Side-chain changes in a nanobody against a ribosomal protein acetyltransferase

The target was the [ribosomal protein bS18]-alanine N-acetyltransferase of Oceanospirillaceae, or possibly one domain of it. Its site combined strands bearing acidic, basic and hydrophobic side chains with part of a helix and several loops containing aromatic residues.

Target sequence: MAEARALSAADLTALCDFQTLCFDPPWSEALLRRQLQKPDGLNLGLYDGGELIAFALCSRLFDEAELLQIAVLPQRRREGLGRRLLEDMMSRLACDGCQRLLLEVRASNAAALSLYRILGMQEDGRRRGYYSSASGTEDALLMSKTFTG

Starting binder, a 125-residue nanobody: QVQLVESGGGSVQAGGSLRLSCAASGRDFSDSSMAWFRQAPGKERENVAVIRYWGGRQYYAESVKGRFTISRDNAKNTVYLQMNSLKPEDTAVYYCAAIERVGYGGGFHFLEYYWGQGTQVTVSS

Numbering runs sequentially along each chain and follows no antibody scheme. All structures and binding effects described here were computed, and none were measured. Mutations were always in the binder, and each mutant was built from and compared with the working design, the best one so far.

Carrying R101K and F110V in CDR3, the first mutant was predicted to be a weaker binder than the starting design. Binder R101 had formed a salt bridge with target E104 and a hydrogen bond to target Y130, while binder F110 had rested against target W27 and L31. Both replacements were shorter and may have fallen short of those partners, but the mutant could not be placed reliably.

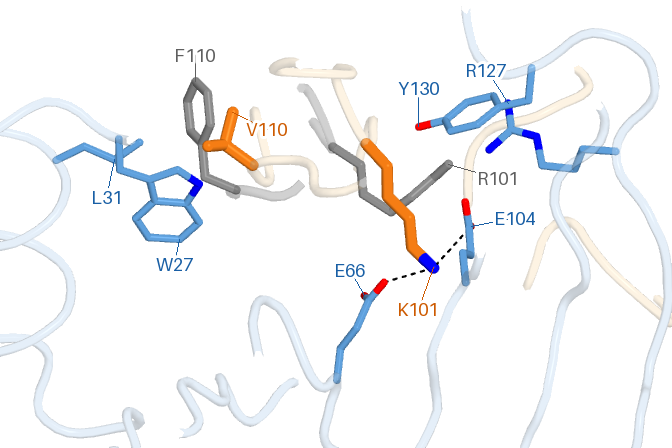
R101K and F110V with target W27, L31, E104 and Y130, showing old side chains in gray, new ones in orange and target residues in blue. Each close-up shows one of several predicted models, with close polar atoms joined by dashes; the description keeps to bonds found in a majority of the models.

Relative to the working design, G106L with G107H was predicted to bind worse. Of these CDR3 glycines, G106 had only grazed target R106, while the backbone of G107 had hydrogen-bonded to target Y131. Glycine permits tight turns that other residues resist, which may have mattered, although the mutant's position was uncertain.

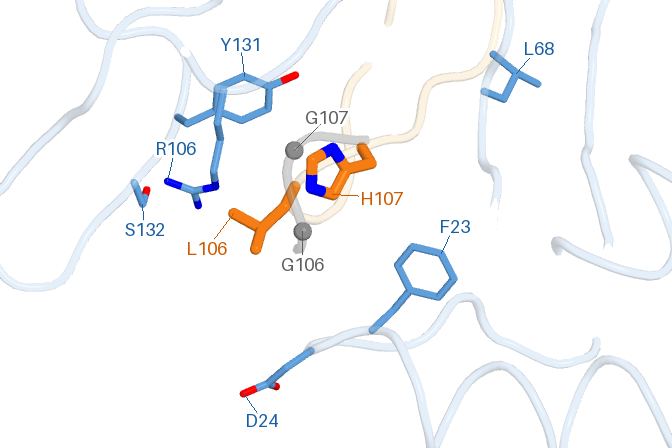
G106L and G107H with target F23, R106 and Y131.

As far as binding the target went, the CDR3 pair I99Y and F110D was predicted to be detrimental. I99 had hardly reached target L61. Aspartate at binder position 110 put a charge where a ring had covered target W27 and L31, plausibly a poor exchange, but no dependable model of the complex emerged.

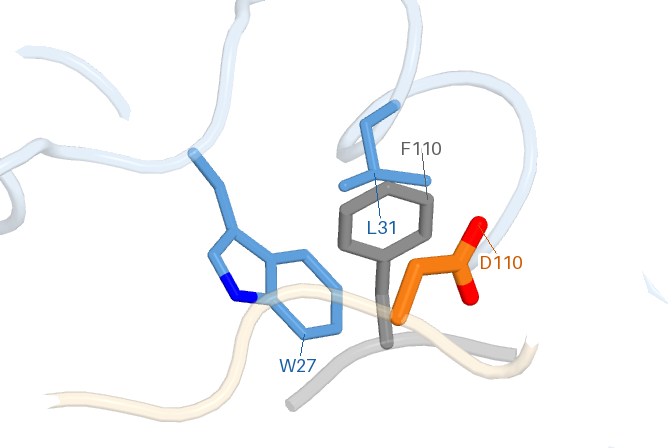
F110D with target W27 and L31.

Introduced into the binder, I99W and G107L gave a severely compromised predicted affinity. Both added bulk, one near target L61 and the other at the backbone link to target Y131. Crowding was a possible cause, though the new contacts could not be established.

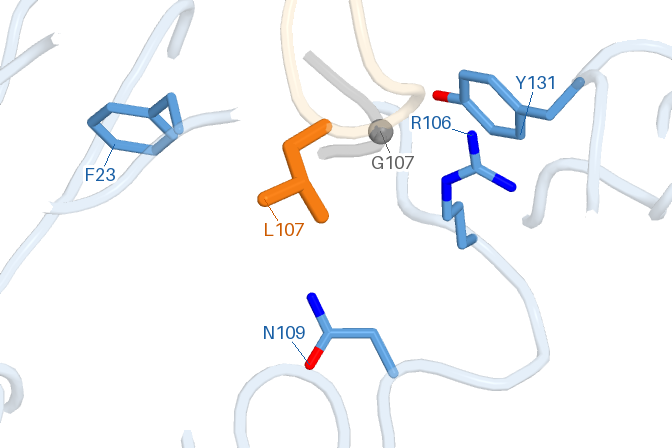
G107L with target F23, R106 and Y131.

The R101P and G107R changes were predicted to hurt binding badly. Proline could not reproduce the salt bridge to target E104, and arginine replaced the glycine bonded to target Y131. Again the placement was unreliable, and the starting sequence remained the working design.

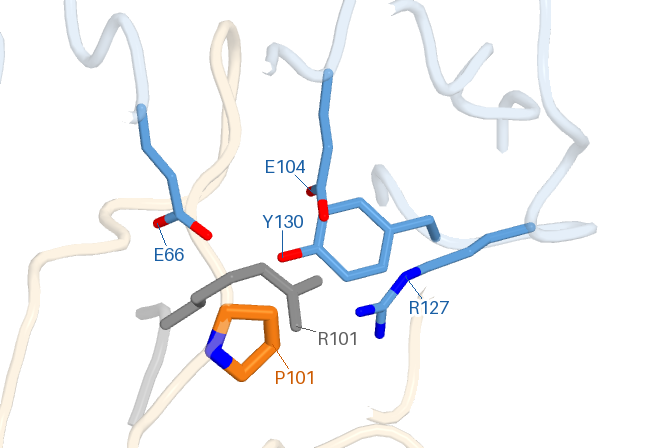
R101P with target E66, E104, R127 and Y130.

Carrying Y53W in CDR2 and F108S in CDR3, the next mutant was expected to be a stronger binder than the working design. Y53 had hydrogen-bonded to target E104, whereas the tryptophan lay against target R127 and L142. F108 had sat among target F23, L68, Q69 and I70, while the serine kept touching Q69 and hydrogen-bonded to target W27. The broader ring, the small polar group or both could have helped. Both mutations were carried forward.

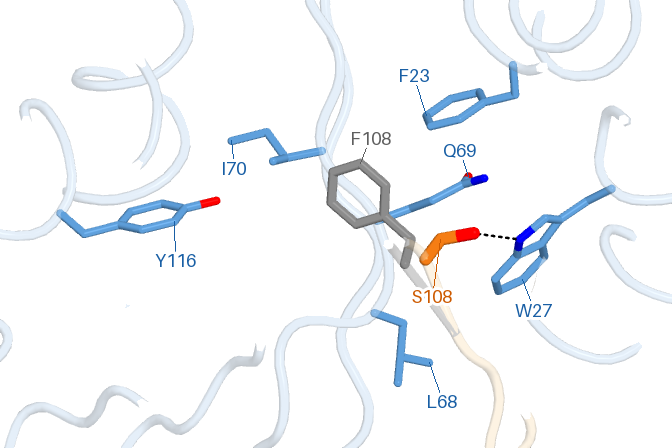
F108S with target F23, W27, L68, Q69 and I70.

Relative to this working design, G105V with S108L was predicted to bind far worse. Binder G105 had skimmed target F23, D24 and P25, where a branched side chain may have fitted poorly. Leucine at binder position 108 could not supply serine's hydrogen bond to target W27. Without a trustworthy placement, both explanations stayed tentative.

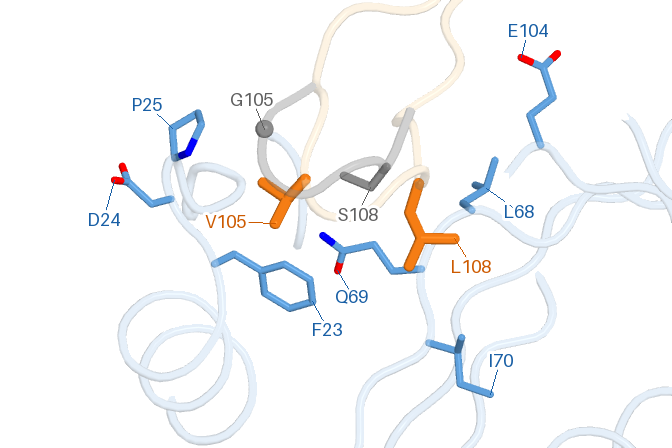
G105V and S108L with target F23, D24, P25 and Q69.

For binding the target, the CDR3 pair G103P and F110Y was computed to be beneficial. G103 had only brushed target Y130, but proline nestled against both Y130 and Y131, and the backbone of binder R101 gained a hydrogen bond to Y130. Y110 kept the contacts with target W27 and L31. Proline suits aromatic faces and stiffens loops, although its share could not be separated from the tyrosine's. Both mutations entered the working design.

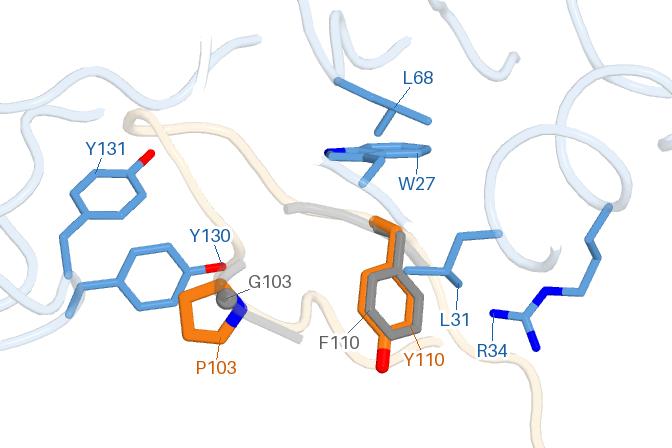
G103P and F110Y with target W27, L31, Y130 and Y131.

Introduced alone, G106M lowered the predicted affinity. Like the glycine, methionine made only glancing contact with target R106. Binder R101 gained a salt bridge to target E66, but binder G107 lost its hydrogen bond to target Y131, suggesting that the loop had shifted at some cost.

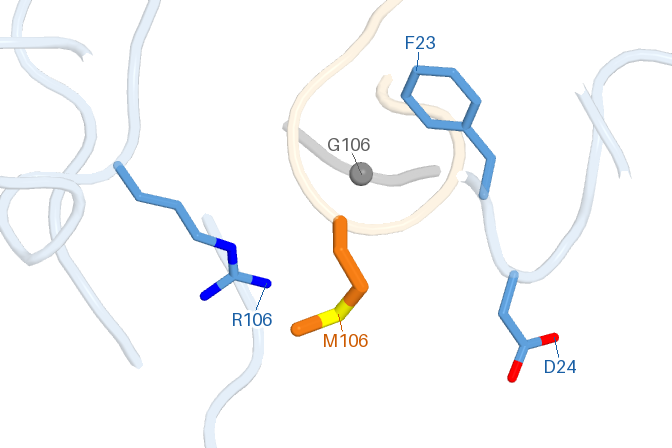
G106M with target F23, D24 and R106.

The H109S change in CDR3 was predicted to help binding. Histidine had hydrogen-bonded to target E66 and leaned on target L68. Serine kept the backbone-to-backbone bond with L68 and hydrogen-bonded to target Y130 instead. Binder R52 and R101 both gained salt bridges to E66, so the smaller residue may have freed that carboxylate for charged partners. H109S was carried forward.

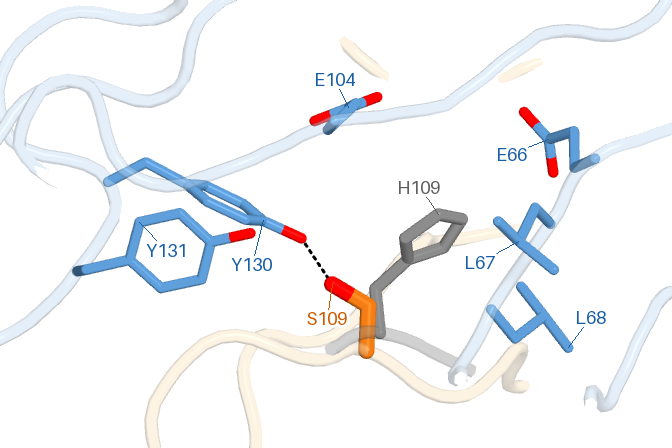
H109S with target E66, L68 and Y130.

Carrying S109N and L111V, the binder was expected to be far weaker than the working design. Asparagine hydrogen-bonded to target E104, Y130 and Y131 but lacked serine's backbone link to target L68. Binder L111 had touched L68 and bonded through its backbone to target R34, whereas valine made only faint contacts. Binder R52 also lost its bridge to target E66. The new hydrogen bonds apparently did not repay these losses.

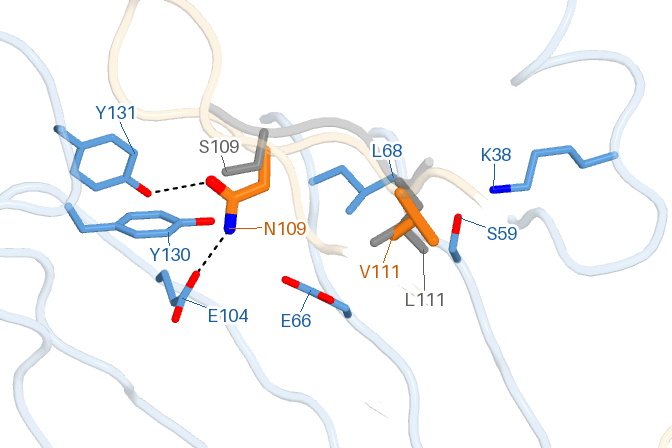
S109N and L111V with target E66, L68, E104, Y130 and Y131.

Compared with the working design, R101K with G105R was computed to bind worse. Lysine retained the salt bridges to target E66 and E104 but lacked arginine's hydrogen bond to the backbone of target L67. Binder R105 reached target P25 and the backbone of D24, which glycine had only skirted. Charge alone may have been insufficient at position 101, though either mutation could have been responsible.

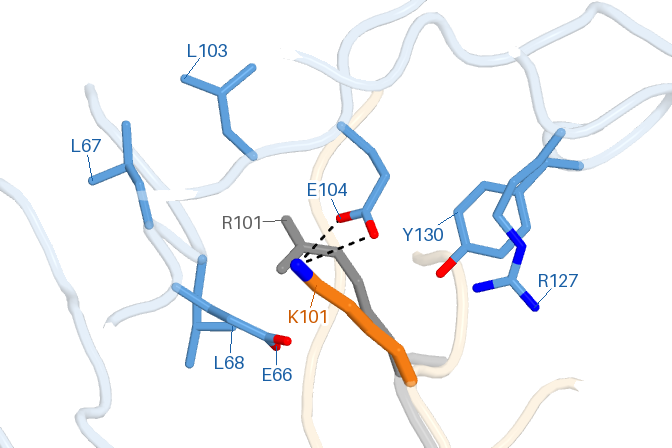
R101K with target E66, L67, E104 and Y130.

In predicted binding, I99Y with G105V was strongly detrimental. Both residues gained contact, the tyrosine with target L61 and F62 and the valine with target P25. However, binder R57 lost its salt bridge to target E64, P103 left target Y131, and S109 lost its backbone bond to target L68. The added bulk seemed to have displaced more useful interactions.

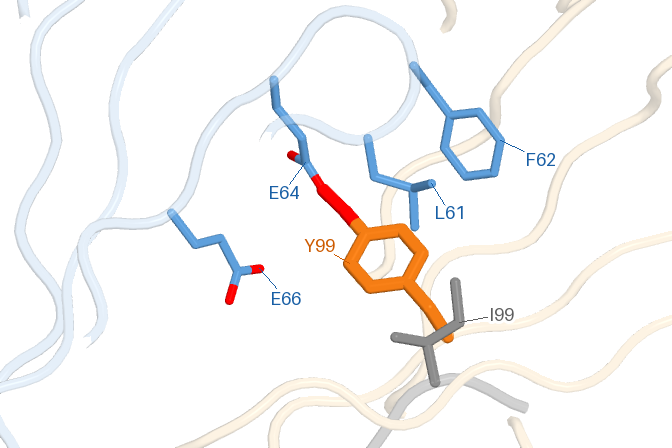
I99Y with target L61, F62 and E64.

Introduced together, Y59H in CDR2 and G106Y in CDR3 compromised the computed affinity. Histidine kept tyrosine's contacts with target F62 and E64 but no longer touched D63. Binder Y106 engaged target R106 more closely than glycine had, yet the bond from binder G107 to target Y131 disappeared, as it had with methionine.

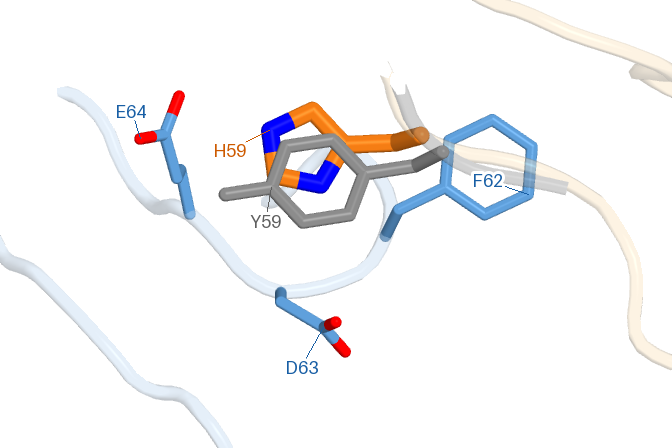
Y59H with target F62, D63 and E64.

The W54F and G106E changes were predicted to be roughly neutral for binding. In CDR2, phenylalanine covered target D124, G125 and L142, as tryptophan had. Glutamate scarcely met the target, and the bond from binder G107 to target Y131 survived. Position 106 thus appeared able to accept a side chain when that bond held. Neither mutation was kept.

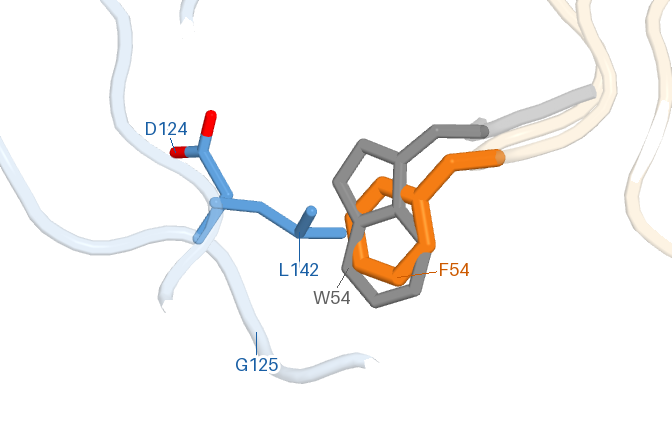
W54F with target D124, G125 and L142.

Carrying Y110L alone, the binder was predicted to be far weaker than the working design. Leucine still touched target W27 and L31, but binder L111 and E112 lost their backbone hydrogen bond and salt bridge, respectively, to target R34. An aromatic ring probably helped position this stretch of CDR3, consistent with the earlier valine and aspartate mutants.

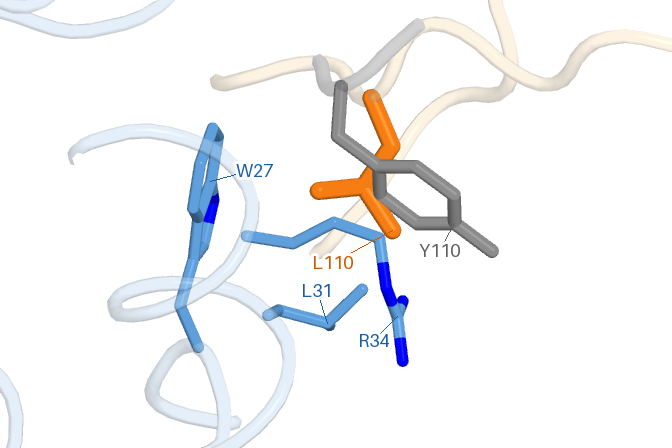
Y110L with target W27, L31 and R34.

Relative to the working design, Y104P in CDR3 was expected to bind far worse. Tyrosine had lain across target P25, W27 and L31, whereas proline met target Y130 instead. Binder P103 and G107 lost their contacts with target Y131, and S109 its hydrogen bond to Y130. Proline likely both uncovered a hydrophobic patch and reshaped the loop.

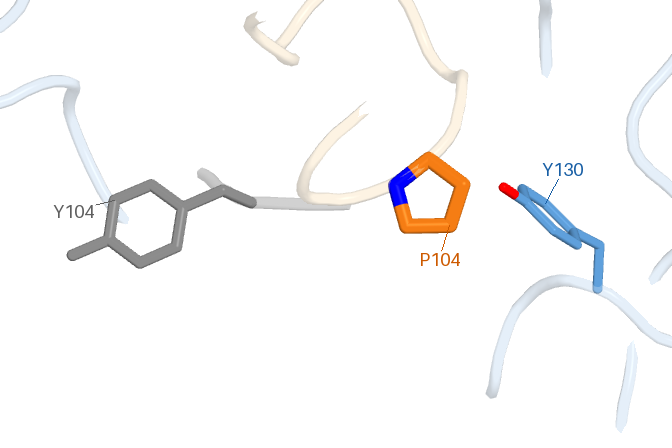
Y104P with target Y130, with the old binder laid onto the new pose.

As far as predicted binding went, R52M with R57D in CDR2 was detrimental. R52 had formed salt bridges with target E64 and E66, and R57 with E64. Methionine touched target L61 and E64 but offered no charge. Aspartate paired with target R100, relieving a repulsion, but put a negative charge beside E64. The acidic residues seemed to matter more than R100.

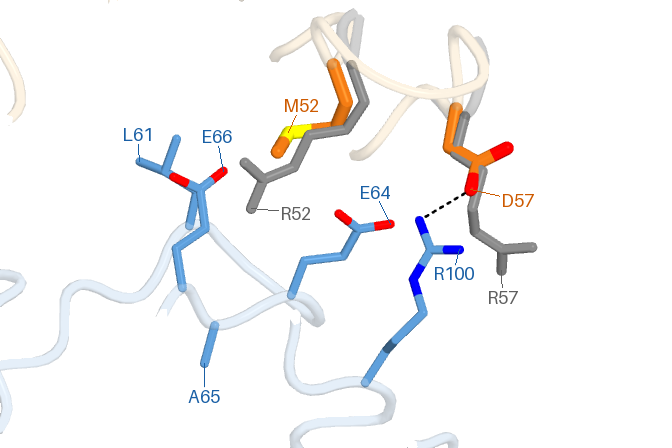
R52M and R57D with target L61, E64, E66 and R100.

The best design overall carried Y53W, G103P, F108S, H109S and F110Y. It was predicted to bind far better than the starting nanobody, with a confidently modelled interface.

Final sequence: QVQLVESGGGSVQAGGSLRLSCAASGRDFSDSSMAWFRQAPGKERENVAVIRWWGGRQYYAESVKGRFTISRDNAKNTVYLQMNSLKPEDTAVYYCAAIERVPYGGGSSYLEYYWGQGTQVTVSS

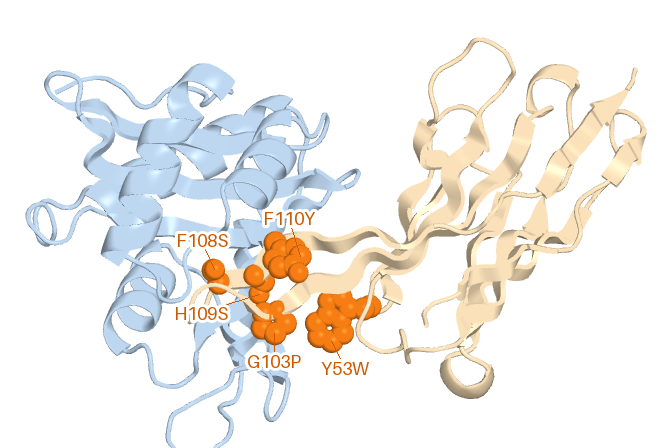
The whole final complex, with the target in pale blue, the binder in pale orange and side chains that differ from the start as orange spheres.

Against this target, the predictions favored arginines at binder positions 52, 57 and 101, facing the acidic target residues E64, E66 and E104. They favored aromatic rings at binder 104 and 110 over target W27 and L31, with binder L111 and E112 holding target R34. Serine at binder 109 was supported by a single mutation, while serine at 108, proline at 103 and tryptophan at 53 were favored only as members of pairs. Binder Y59 lay against target F62 and E64, and either tryptophan or phenylalanine seemed acceptable at binder 54.

The predictions argued against removing those charges or rings, and against added bulk at binder 99, 105 and 107, although that bulk was only tested alongside other mutations. They also disfavored changes at binder 106 that broke the neighboring backbone bond to target Y131. New contacts were generally a poor trade when they cost the existing links to target R34, E64, E66, L68 or Y131.